Mutating an antibody Fv against a RelE/ParE family toxin

The target, a type II toxin-antitoxin system RelE/ParE family toxin from Cyclobacteriaceae: MGKPEIIWDVKARNSLKKQIDHIKKDSLQAAEKIRDDIFDILDDLPANPLKFPSDKFKTDNDGNSRAFEKHGLRIAYLVSESYIKILRVRHVKQEPQQY

The starting Fv: VH: QVQLVQSGAEVKKPGASVKVSCKASGYTFKLRDISWVRQAPGQGLEWMGVIYKDGDTEYAQKLQGRVTMTTDTSTSTAYMELRSLRSDDTAVYYCARRRVFGMDVWGQGTTVTVSS VL: DIQMTQSPSSLSASVGDRVTITCRASEDIHLQLSWYQQKPGKAPKLLIYAADILQTGVPSRFSGSGSGTDFTLTISSLQPEDFATYYCQQTLSQWTFGQGTKLEIK

In silico complex, binder last:
Amino acid sequence: MGKPEIIWDVKARNSLKKQIDHIKKDSLQAAEKIRDDIFDILDDLPANPLKFPSDKFKTDNDGNSRAFEKHGLRIAYLVSESYIKILRVRHVKQEPQQY
Amino acid sequence: QVQLVQSGAEVKKPGASVKVSCKASGYTFKLRDISWVRQAPGQGLEWMGVIYKDGDTEYAQKLQGRVTMTTDTSTSTAYMELRSLRSDDTAVYYCARRRVFGMDVWGQGTTVTVSS
Amino acid sequence: DIQMTQSPSSLSASVGDRVTITCRASEDIHLQLSWYQQKPGKAPKLLIYAADILQTGVPSRFSGSGSGTDFTLTISSLQPEDFATYYCQQTLSQWTFGQGTKLEIK
């Protein structure tokens, strides 16, 4: 009936907020642009959930765990029938970990 | 600069239909969804539904069967039609740009009065 | 449908007061909650989304918190322009609103 909704893992949302708040210390304008660019990508995701590649850091990935990179952040998400769950947000310079 | 401008007030009799327009400017209309919300006099906000940018719709369960939402991308205009009007459909009707997180830009509202 | 219950329905406060408004969902909505401000005769204005992210242009005296079923909007020091009606909205399914909280000058 409707499109899948975006939901957040709490740690992923907190990580995004932490990254944005860090940038805000230097420039509110830059922080708002980076946030807005990420949410612009998320706005388009329900219509094409498999748009971005499978997440190579997800163990036993059935193809439903995907990720994209924007502004030096990597955002991993899980596609299910009724929702898209944002699982992880990390800076690409941080050491990647399997999950 | 992002703006949604709605059509003017309407007075209708029970059993009639109303169609409210919502013209967008200041952003790329075809790339975003539009949601409709109404507010009866002295009451809270009631979500009516959404028309997605691809033309798919989702309506509030209590309005299913009486509401139709459409868009015309050539004029950047969204429409909401409510049929079989009743007196308790008297409300201010808002269109809003729908993001994944909420409704970030709202029209000015359209007053629809249904009276015998 | 997910029911959203705000508390209180109305309250009176003075300029400079700290005000807390709560919103409870009938089921787990994760972080899928937004807050709106509405002044008489005006359309609602988005204040906070994803439970605690401030919309651009919203003063820092506004803050949000909560997850799951219990959420809070806080205004740390009321200003004259903050007297309005506040609505929460869940954004998980069928985007229902709370009934509203009217904040009046004391």

Numbering runs sequentially along each chain. Binder residues carry VH or VL, and all others belong to the target. Every structure and binding effect here is computed, not measured.

The site includes the target's N-terminal loop and strand, with Lys3, Glu5, Ile6 and Ile7, and a helical surface. That surface offers basic residues (Arg13, Lys17, Arg35), hydrophobic ones (Phe39, Leu42) and an acidic patch (Asp40, Asp43, Asp44). VH meets Lys3 and the acidic patch, VL meets the basic residues, and both reach Glu5 and Phe39. Each candidate is made from the incumbent, the best design so far, and compared with it.

The first candidate carries VH Asp54Met and VH Arg98Tyr. The original residues form salt bridges with Lys3 and Glu5, respectively. Predicted affinity is much lower, and the incumbent stays. No reliable pose emerges, so the new contacts are unknown. Removing charge pairing at both positions may be too costly, though their shares cannot be separated.

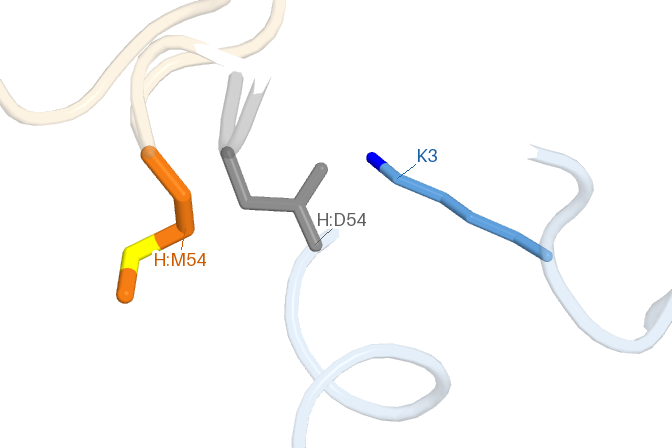
VH Asp54Met beside Lys3, with the old side chain gray, the new one orange and target residues blue, as in all close-ups. Throughout, dashed lines are the polar contacts of just the one model drawn; the text counts only contacts that most of the models share.

Next come VH Asp56Ser, VL His30Tyr, VL Gln55Glu and VL Ser93Gly. VH Asp56 lies against Lys3 and pairs with its charge, VL His30 touches Ile7, and the other two make no stable contact. The set is predicted to weaken binding and is dropped. VH Ser56 only grazes Lys3, VL Tyr30 leaves Ile7, and VL Trp95 loses its hold on Glu5. VL Glu55 and VL Gly93 add only faint contacts, which probably cannot cover those losses.

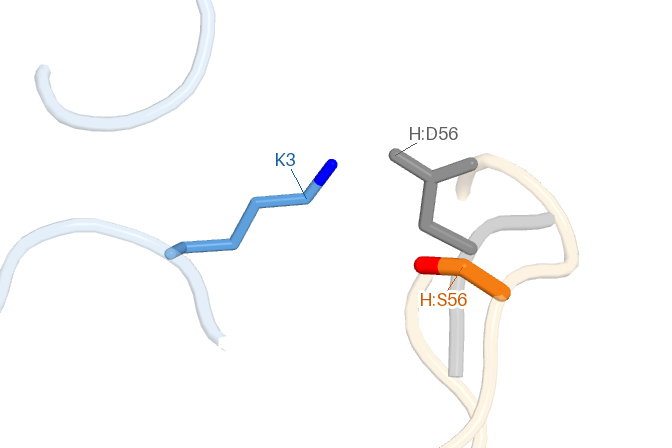
VH Asp56Ser beside target Lys3.

The third candidate changes neighbors in CDR-H2, VH Tyr52Arg and VH Lys53Trp. The tyrosine rests on Lys3 and hydrogen-bonds to its backbone, while the lysine bonds to the Asp43 backbone and pairs with Asp44. The result is a large predicted loss, so neither is kept. There is no trustworthy pose, but the chemistry suggests a mismatch: a positive charge arrives beside Lys3, and a bulky neutral ring replaces the partner of Asp44.

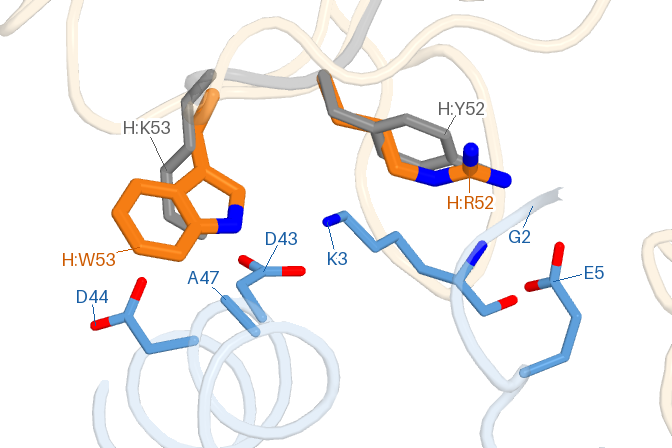
VH Tyr52Arg and VH Lys53Trp laid onto the incumbent's pose, near Lys3, Glu5, Asp43 and Asp44.

Another candidate combines VH Asp56Ile, VH Arg99Lys, VH Phe101Trp and VL Ile53Arg. The VH residues originally engage Lys3, Asp40 with Asp43, and Phe39, in that order, while VL Ile53 brushes Arg35 and Phe39. Predicted affinity falls sharply, and the incumbent holds. Without a dependable pose, the cause stays open. Lysine keeps the charge of arginine but lacks its broad hydrogen-bonding group, tryptophan needs extra room, and VL Arg53 would face a basic surface.

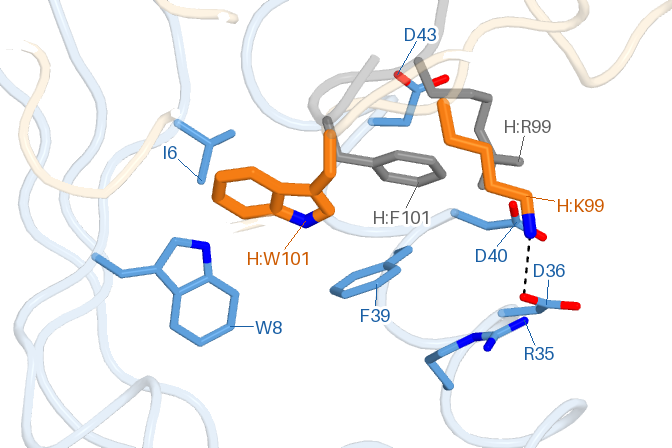
VH Arg99Lys and VH Phe101Trp near Asp36, Phe39, Asp40 and Asp43.

The fifth candidate has VH Leu31Asp, VH Asp54Leu, VH Asp56Ile and VL Leu31Phe. VH Leu31 scarcely reaches Asp44, both aspartates pair with Lys3, and VL Leu31 sits on Val10 and Arg13. This is a predicted loss and is discarded. VH Leu54 and VH Ile56 find no lasting partner, while the other two replacements touch what their predecessors did. The likeliest explanation is that Lys3 has lost its negative partners, for which hydrocarbon side chains cannot substitute.

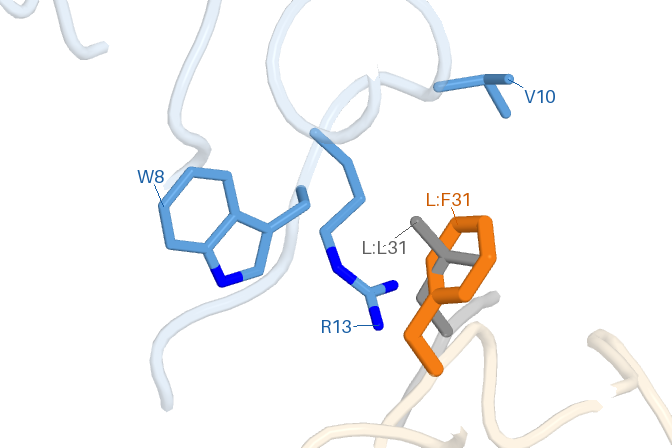
VL Leu31Phe beside Trp8, Val10 and Arg13.

VH Arg98Asp is then paired with VL Thr56Ala. The arginine forms a salt bridge with Glu5, and the threonine touches Glu32 and hydrogen-bonds to Arg35. Together they are predicted to weaken binding greatly, leaving the incumbent in place. The complex has no well-defined pose. An aspartate could repel Glu5, and alanine has no hydroxyl to offer Arg35, so either may contribute.

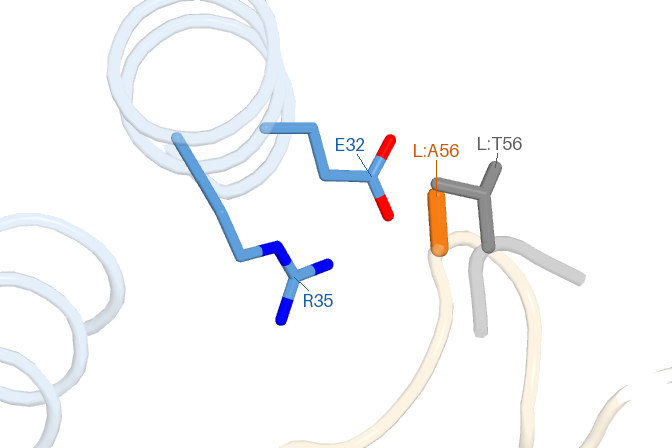
VL Thr56Ala beside Glu32 and Arg35.

The following candidate carries VH Tyr52Asn, VH Asp56Thr, VL Gln32Val and VL Tyr49Trp. Both VH residues hold Lys3. VL Gln32 bonds to the Ile6 backbone and touches Ile7, and VL Tyr49, a framework residue, bonds to Arg35 and lies on Phe39. Predicted affinity is lower, and the set is rejected. The VH replacements largely release Lys3. VL Val32 still touches Ile7, and VL Trp49 rests on Arg35 and Phe39, but neither keeps its hydrogen bond. Packing alone seems a poor exchange for these polar interactions.

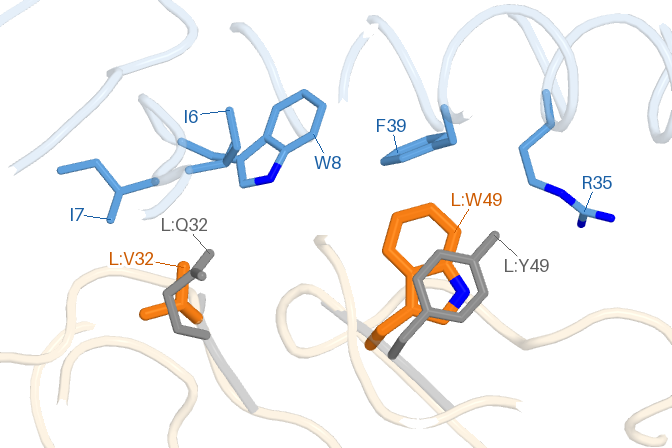
VL Gln32Val and VL Tyr49Trp near Ile6, Ile7, Arg35 and Phe39.

In CDR-H3, the eighth candidate makes VH Arg99Tyr and VH Val100Met. The arginine bridges Asp40 and Asp43. The valine nestles against Ile6, Leu42 and Asp43, with its backbone bonded to Asp43. A large predicted loss follows, and the incumbent remains. VH Tyr99 instead bonds to Asp36 and touches Phe39, while VH Met100 contacts Ile6, Phe39 and Leu42. Both give up Asp43, which suggests that new contacts nearby do not replace this loop's grip on the acidic patch.

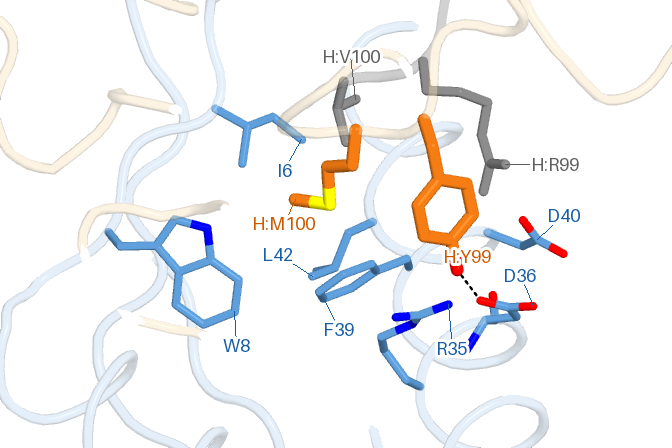
VH Arg99Tyr and VH Val100Met among Ile6, Asp36, Phe39, Asp40 and Leu42.

VH Arg99Asn comes with VL Tyr49Gln, altering the partner of Asp40 and Asp43 and the ring that meets Arg35 and Phe39. The pair is predicted to weaken binding and is not carried forward. VH Asn99 touches Asp43 but cannot form a salt bridge, and VL Gln49 retains only Phe39. VH Arg32 and VH Lys53 also lose their pairing with Asp44. VH Phe101 gains hydrophobic contacts, apparently too little to compensate.

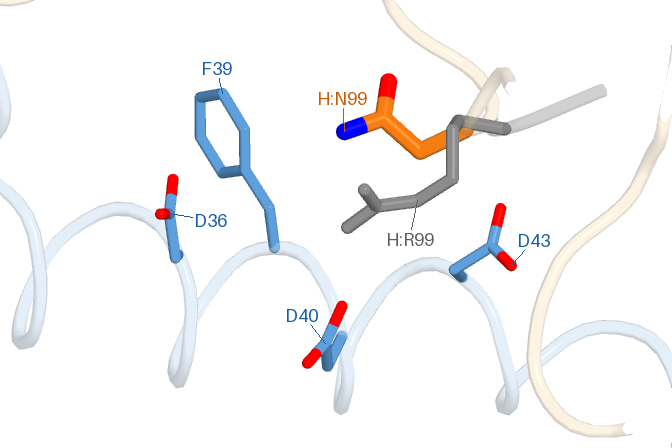
VH Arg99Asn near Asp36, Phe39, Asp40 and Asp43.

The tenth candidate makes VH Arg32Ala and VH Lys53Arg. VH Arg32 forms salt bridges with Asp40, Asp43 and Asp44, and VH Lys53 engages Asp44 and the Asp43 backbone. Predicted affinity is higher, and this becomes the incumbent. VH Ala32 has no stable target contact, VH Arg53 lies on Asp43 while pairing with Asp44, and VH Val100 adds Phe39. The contacts do not readily explain the gain. Perhaps VH Arg53 and VH Arg99 serve the patch well enough, and a further arginine crowds them.

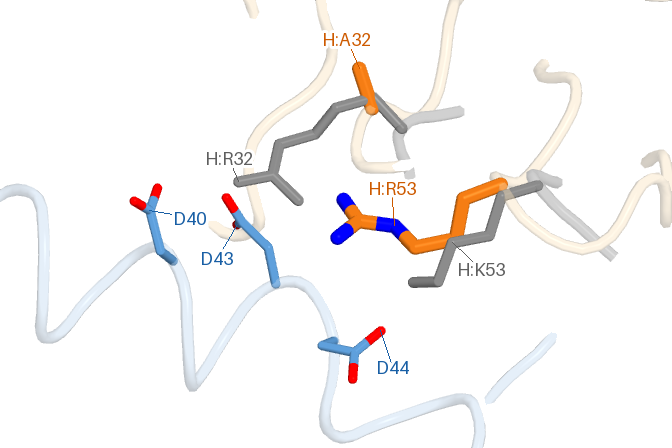
VH Arg32Ala and VH Lys53Arg beside Asp40, Asp43 and Asp44.

On that background come VL Gln32Asn and VL Ile53Phe. The glutamine bonds to the Ile6 backbone and touches Ile7, and the isoleucine now rests on Arg13 and Lys17. The pair gives a predicted gain, and both are kept. VL Asn32 preserves the backbone bond but leaves Ile7. VL Phe53 extends to Leu16 and Phe39 as well as Arg13 and Lys17. An aromatic ring suits the long hydrocarbon stems of basic residues and may help here, although neither mutation is tested alone.

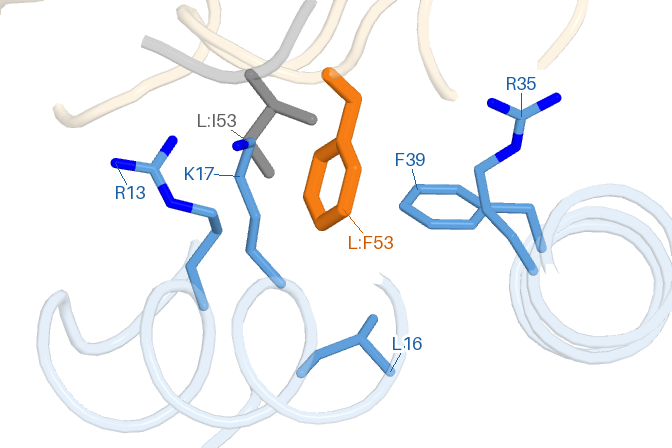
VL Ile53Phe among Arg13, Leu16, Lys17, Arg35 and Phe39.

The twelfth candidate adds VH Asp33Asn to three reversions: VH Arg53Lys, VL Asn32Gln and VL Phe53Ile. VH Asp33 has no settled contact, VH Arg53 engages Asp43 and Asp44, VL Asn32 bonds to Ile6, and VL Phe53 covers Arg13, Leu16, Lys17 and Phe39. Predicted affinity is essentially unchanged, so the incumbent stays. VH Asn33 grazes Asp43, VH Lys53 keeps only Asp44, VL Gln32 regains Ile7, and VL Ile53 gives up Leu16 and Phe39. Removing a negative charge near Asp43 might offset the reversions, or those positions may simply accept either residue.

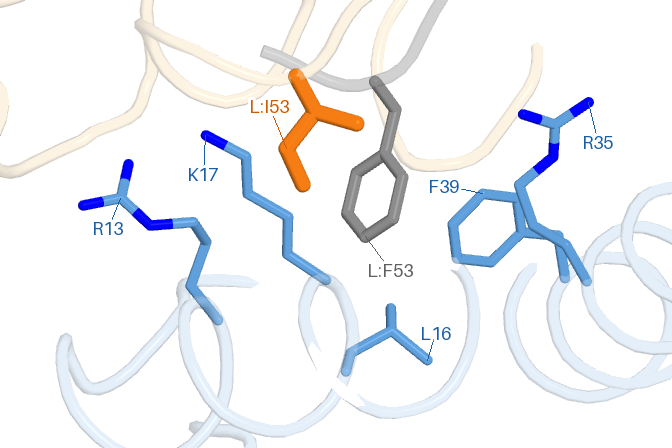
VL Phe53Ile among Arg13, Leu16, Lys17, Arg35 and Phe39.

Next are VH Asp56Asn, VH Val100Phe, VL Leu31Phe and VL Leu92Lys. The aspartate pairs with Lys3, and the valine fits against Ile6, Leu42 and Asp43. VL Leu31 touches Trp8, Val10 and Arg13, while VL Leu92 skims Glu5 and Ile7. Binding is predicted to weaken, and the set is dropped. VH Asn56 releases Lys3, and VH Phe100 sits on Asp36 and Phe39, losing the backbone bond to Asp43. VL Phe31 keeps only Arg13, and VL Lys92 touches Glu5 as VH Arg98 loses it. Plausibly the ring is too large for the valine's niche, compounding the loss at Lys3.

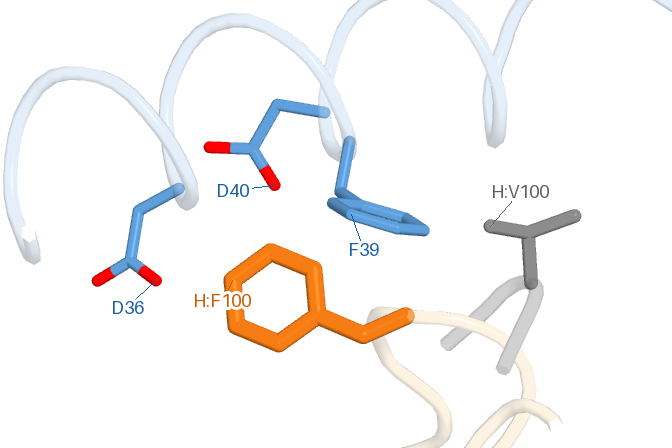
VH Val100Phe near Asp36, Phe39 and Asp40, with the incumbent laid onto the candidate's pose.

The fourteenth candidate carries VH Glu58Tyr, VL Leu31Phe, VL Thr56Phe and VL Ser93Gly. VH Glu58 hardly reaches Gly2, VL Leu31 touches Trp8, Val10 and Arg13, VL Thr56 meets Glu32 and Arg35, and VL Ser93 has no regular partner. The set is predicted to strengthen binding and becomes the incumbent. VH Tyr58 covers Met1 and Gly2, and VL Phe56 spreads across Lys24, Leu28, Ala31, Glu32 and Arg35. VL Gln55 now bonds to Arg35, the VL Gly93 backbone bonds to Glu5, and VL Phe31 keeps Val10 and Arg13. Added aromatic coverage at the edges is a reasonable explanation, though no mutation is isolated. VL Leu31Phe and VL Ser93Gly also appear in rejected candidates, a reminder that a group's outcome says little about each member.

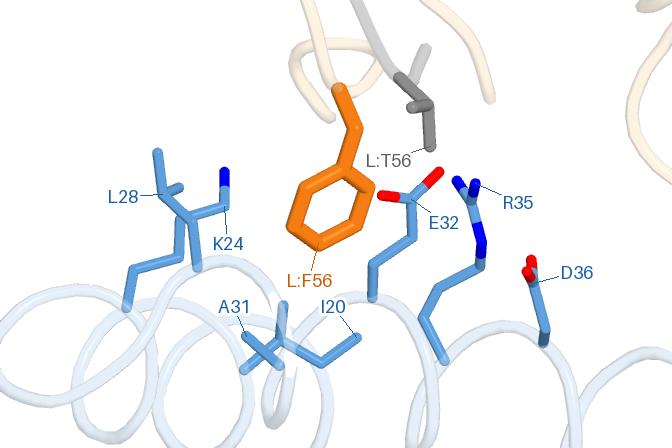
VL Thr56Phe among Lys24, Leu28, Ala31, Glu32 and Arg35.

VH Arg98His and VH Phe101Ile then replace the salt-bridge partner of Glu5 and a ring lying on Phe39. Predicted affinity stays about level, and the incumbent is retained. VH Ile101 still touches Phe39, but VH His98 has no persistent contact, and VL Leu92 and VL Gly93 also release Glu5. The salt bridge thus appears dispensable in this background. The earlier losses with tyrosine and aspartate there may reflect those particular side chains or their companion mutations.

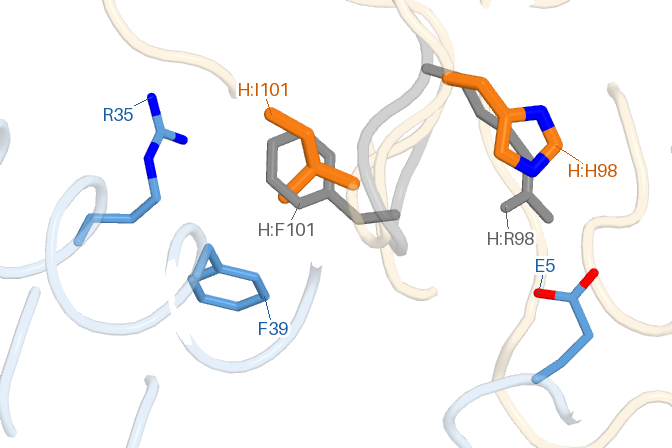
VH Arg98His and VH Phe101Ile near Glu5, Arg35 and Phe39.

The best design overall is the fourteenth candidate: VH: QVQLVQSGAEVKKPGASVKVSCKASGYTFKLADISWVRQAPGQGLEWMGVIYRDGDTYYAQKLQGRVTMTTDTSTSTAYMELRSLRSDDTAVYYCARRRVFGMDVWGQGTTVTVSS VL: DIQMTQSPSSLSASVGDRVTITCRASEDIHFNLSWYQQKPGKAPKLLIYAADFLQFGVPSRFSGSGSGTDFTLTISSLQPEDFATYYCQQTLGQWTFGQGTKLEIK

It carries VH Arg32Ala, VH Lys53Arg and VH Glu58Tyr, together with VL Leu31Phe, VL Gln32Asn, VL Ile53Phe, VL Thr56Phe and VL Ser93Gly. Its predicted affinity is much higher than that of the starting Fv, and its interface is modelled with confidence.

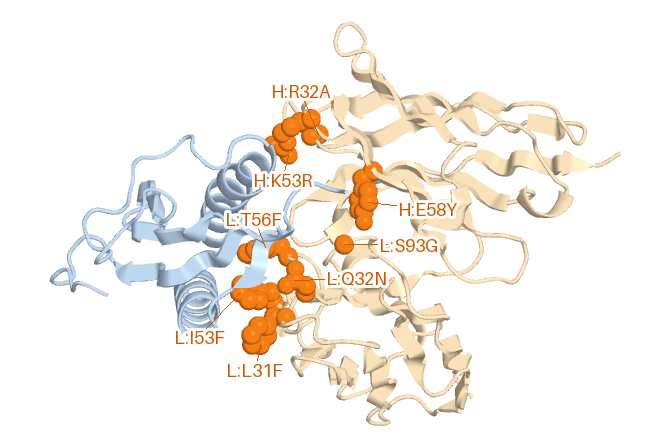
The final complex, with the target pale blue, the binder pale orange and side chains that differ from the start as orange spheres.

Because the mutations come in groups, the preferences at single positions are inferences. The predictions favor surrounding Lys3 with VH Tyr52, VH Asp54 and VH Asp56. They favor VH Arg99 against Asp40 and Asp43, a basic residue at VH 53, and a compact VH Val100 against Ile6 and Leu42, with its backbone bonded to Asp43. Phe39 suits a hydrophobic residue at VH 101 and VL Tyr49, which also bonds to Arg35. The Ile6 backbone suits an amide side chain at VL 32. At the edges, the favored design places aromatic rings at VH 58, VL 53 and VL 56.

The changes to avoid, by these predictions, are stripping negative charge from around Lys3, replacing VH Arg99, enlarging VH Val100, and bringing like charges toward Lys3 or Glu5. Salt bridges need not all be preserved, since the best design does without those of VH Arg32.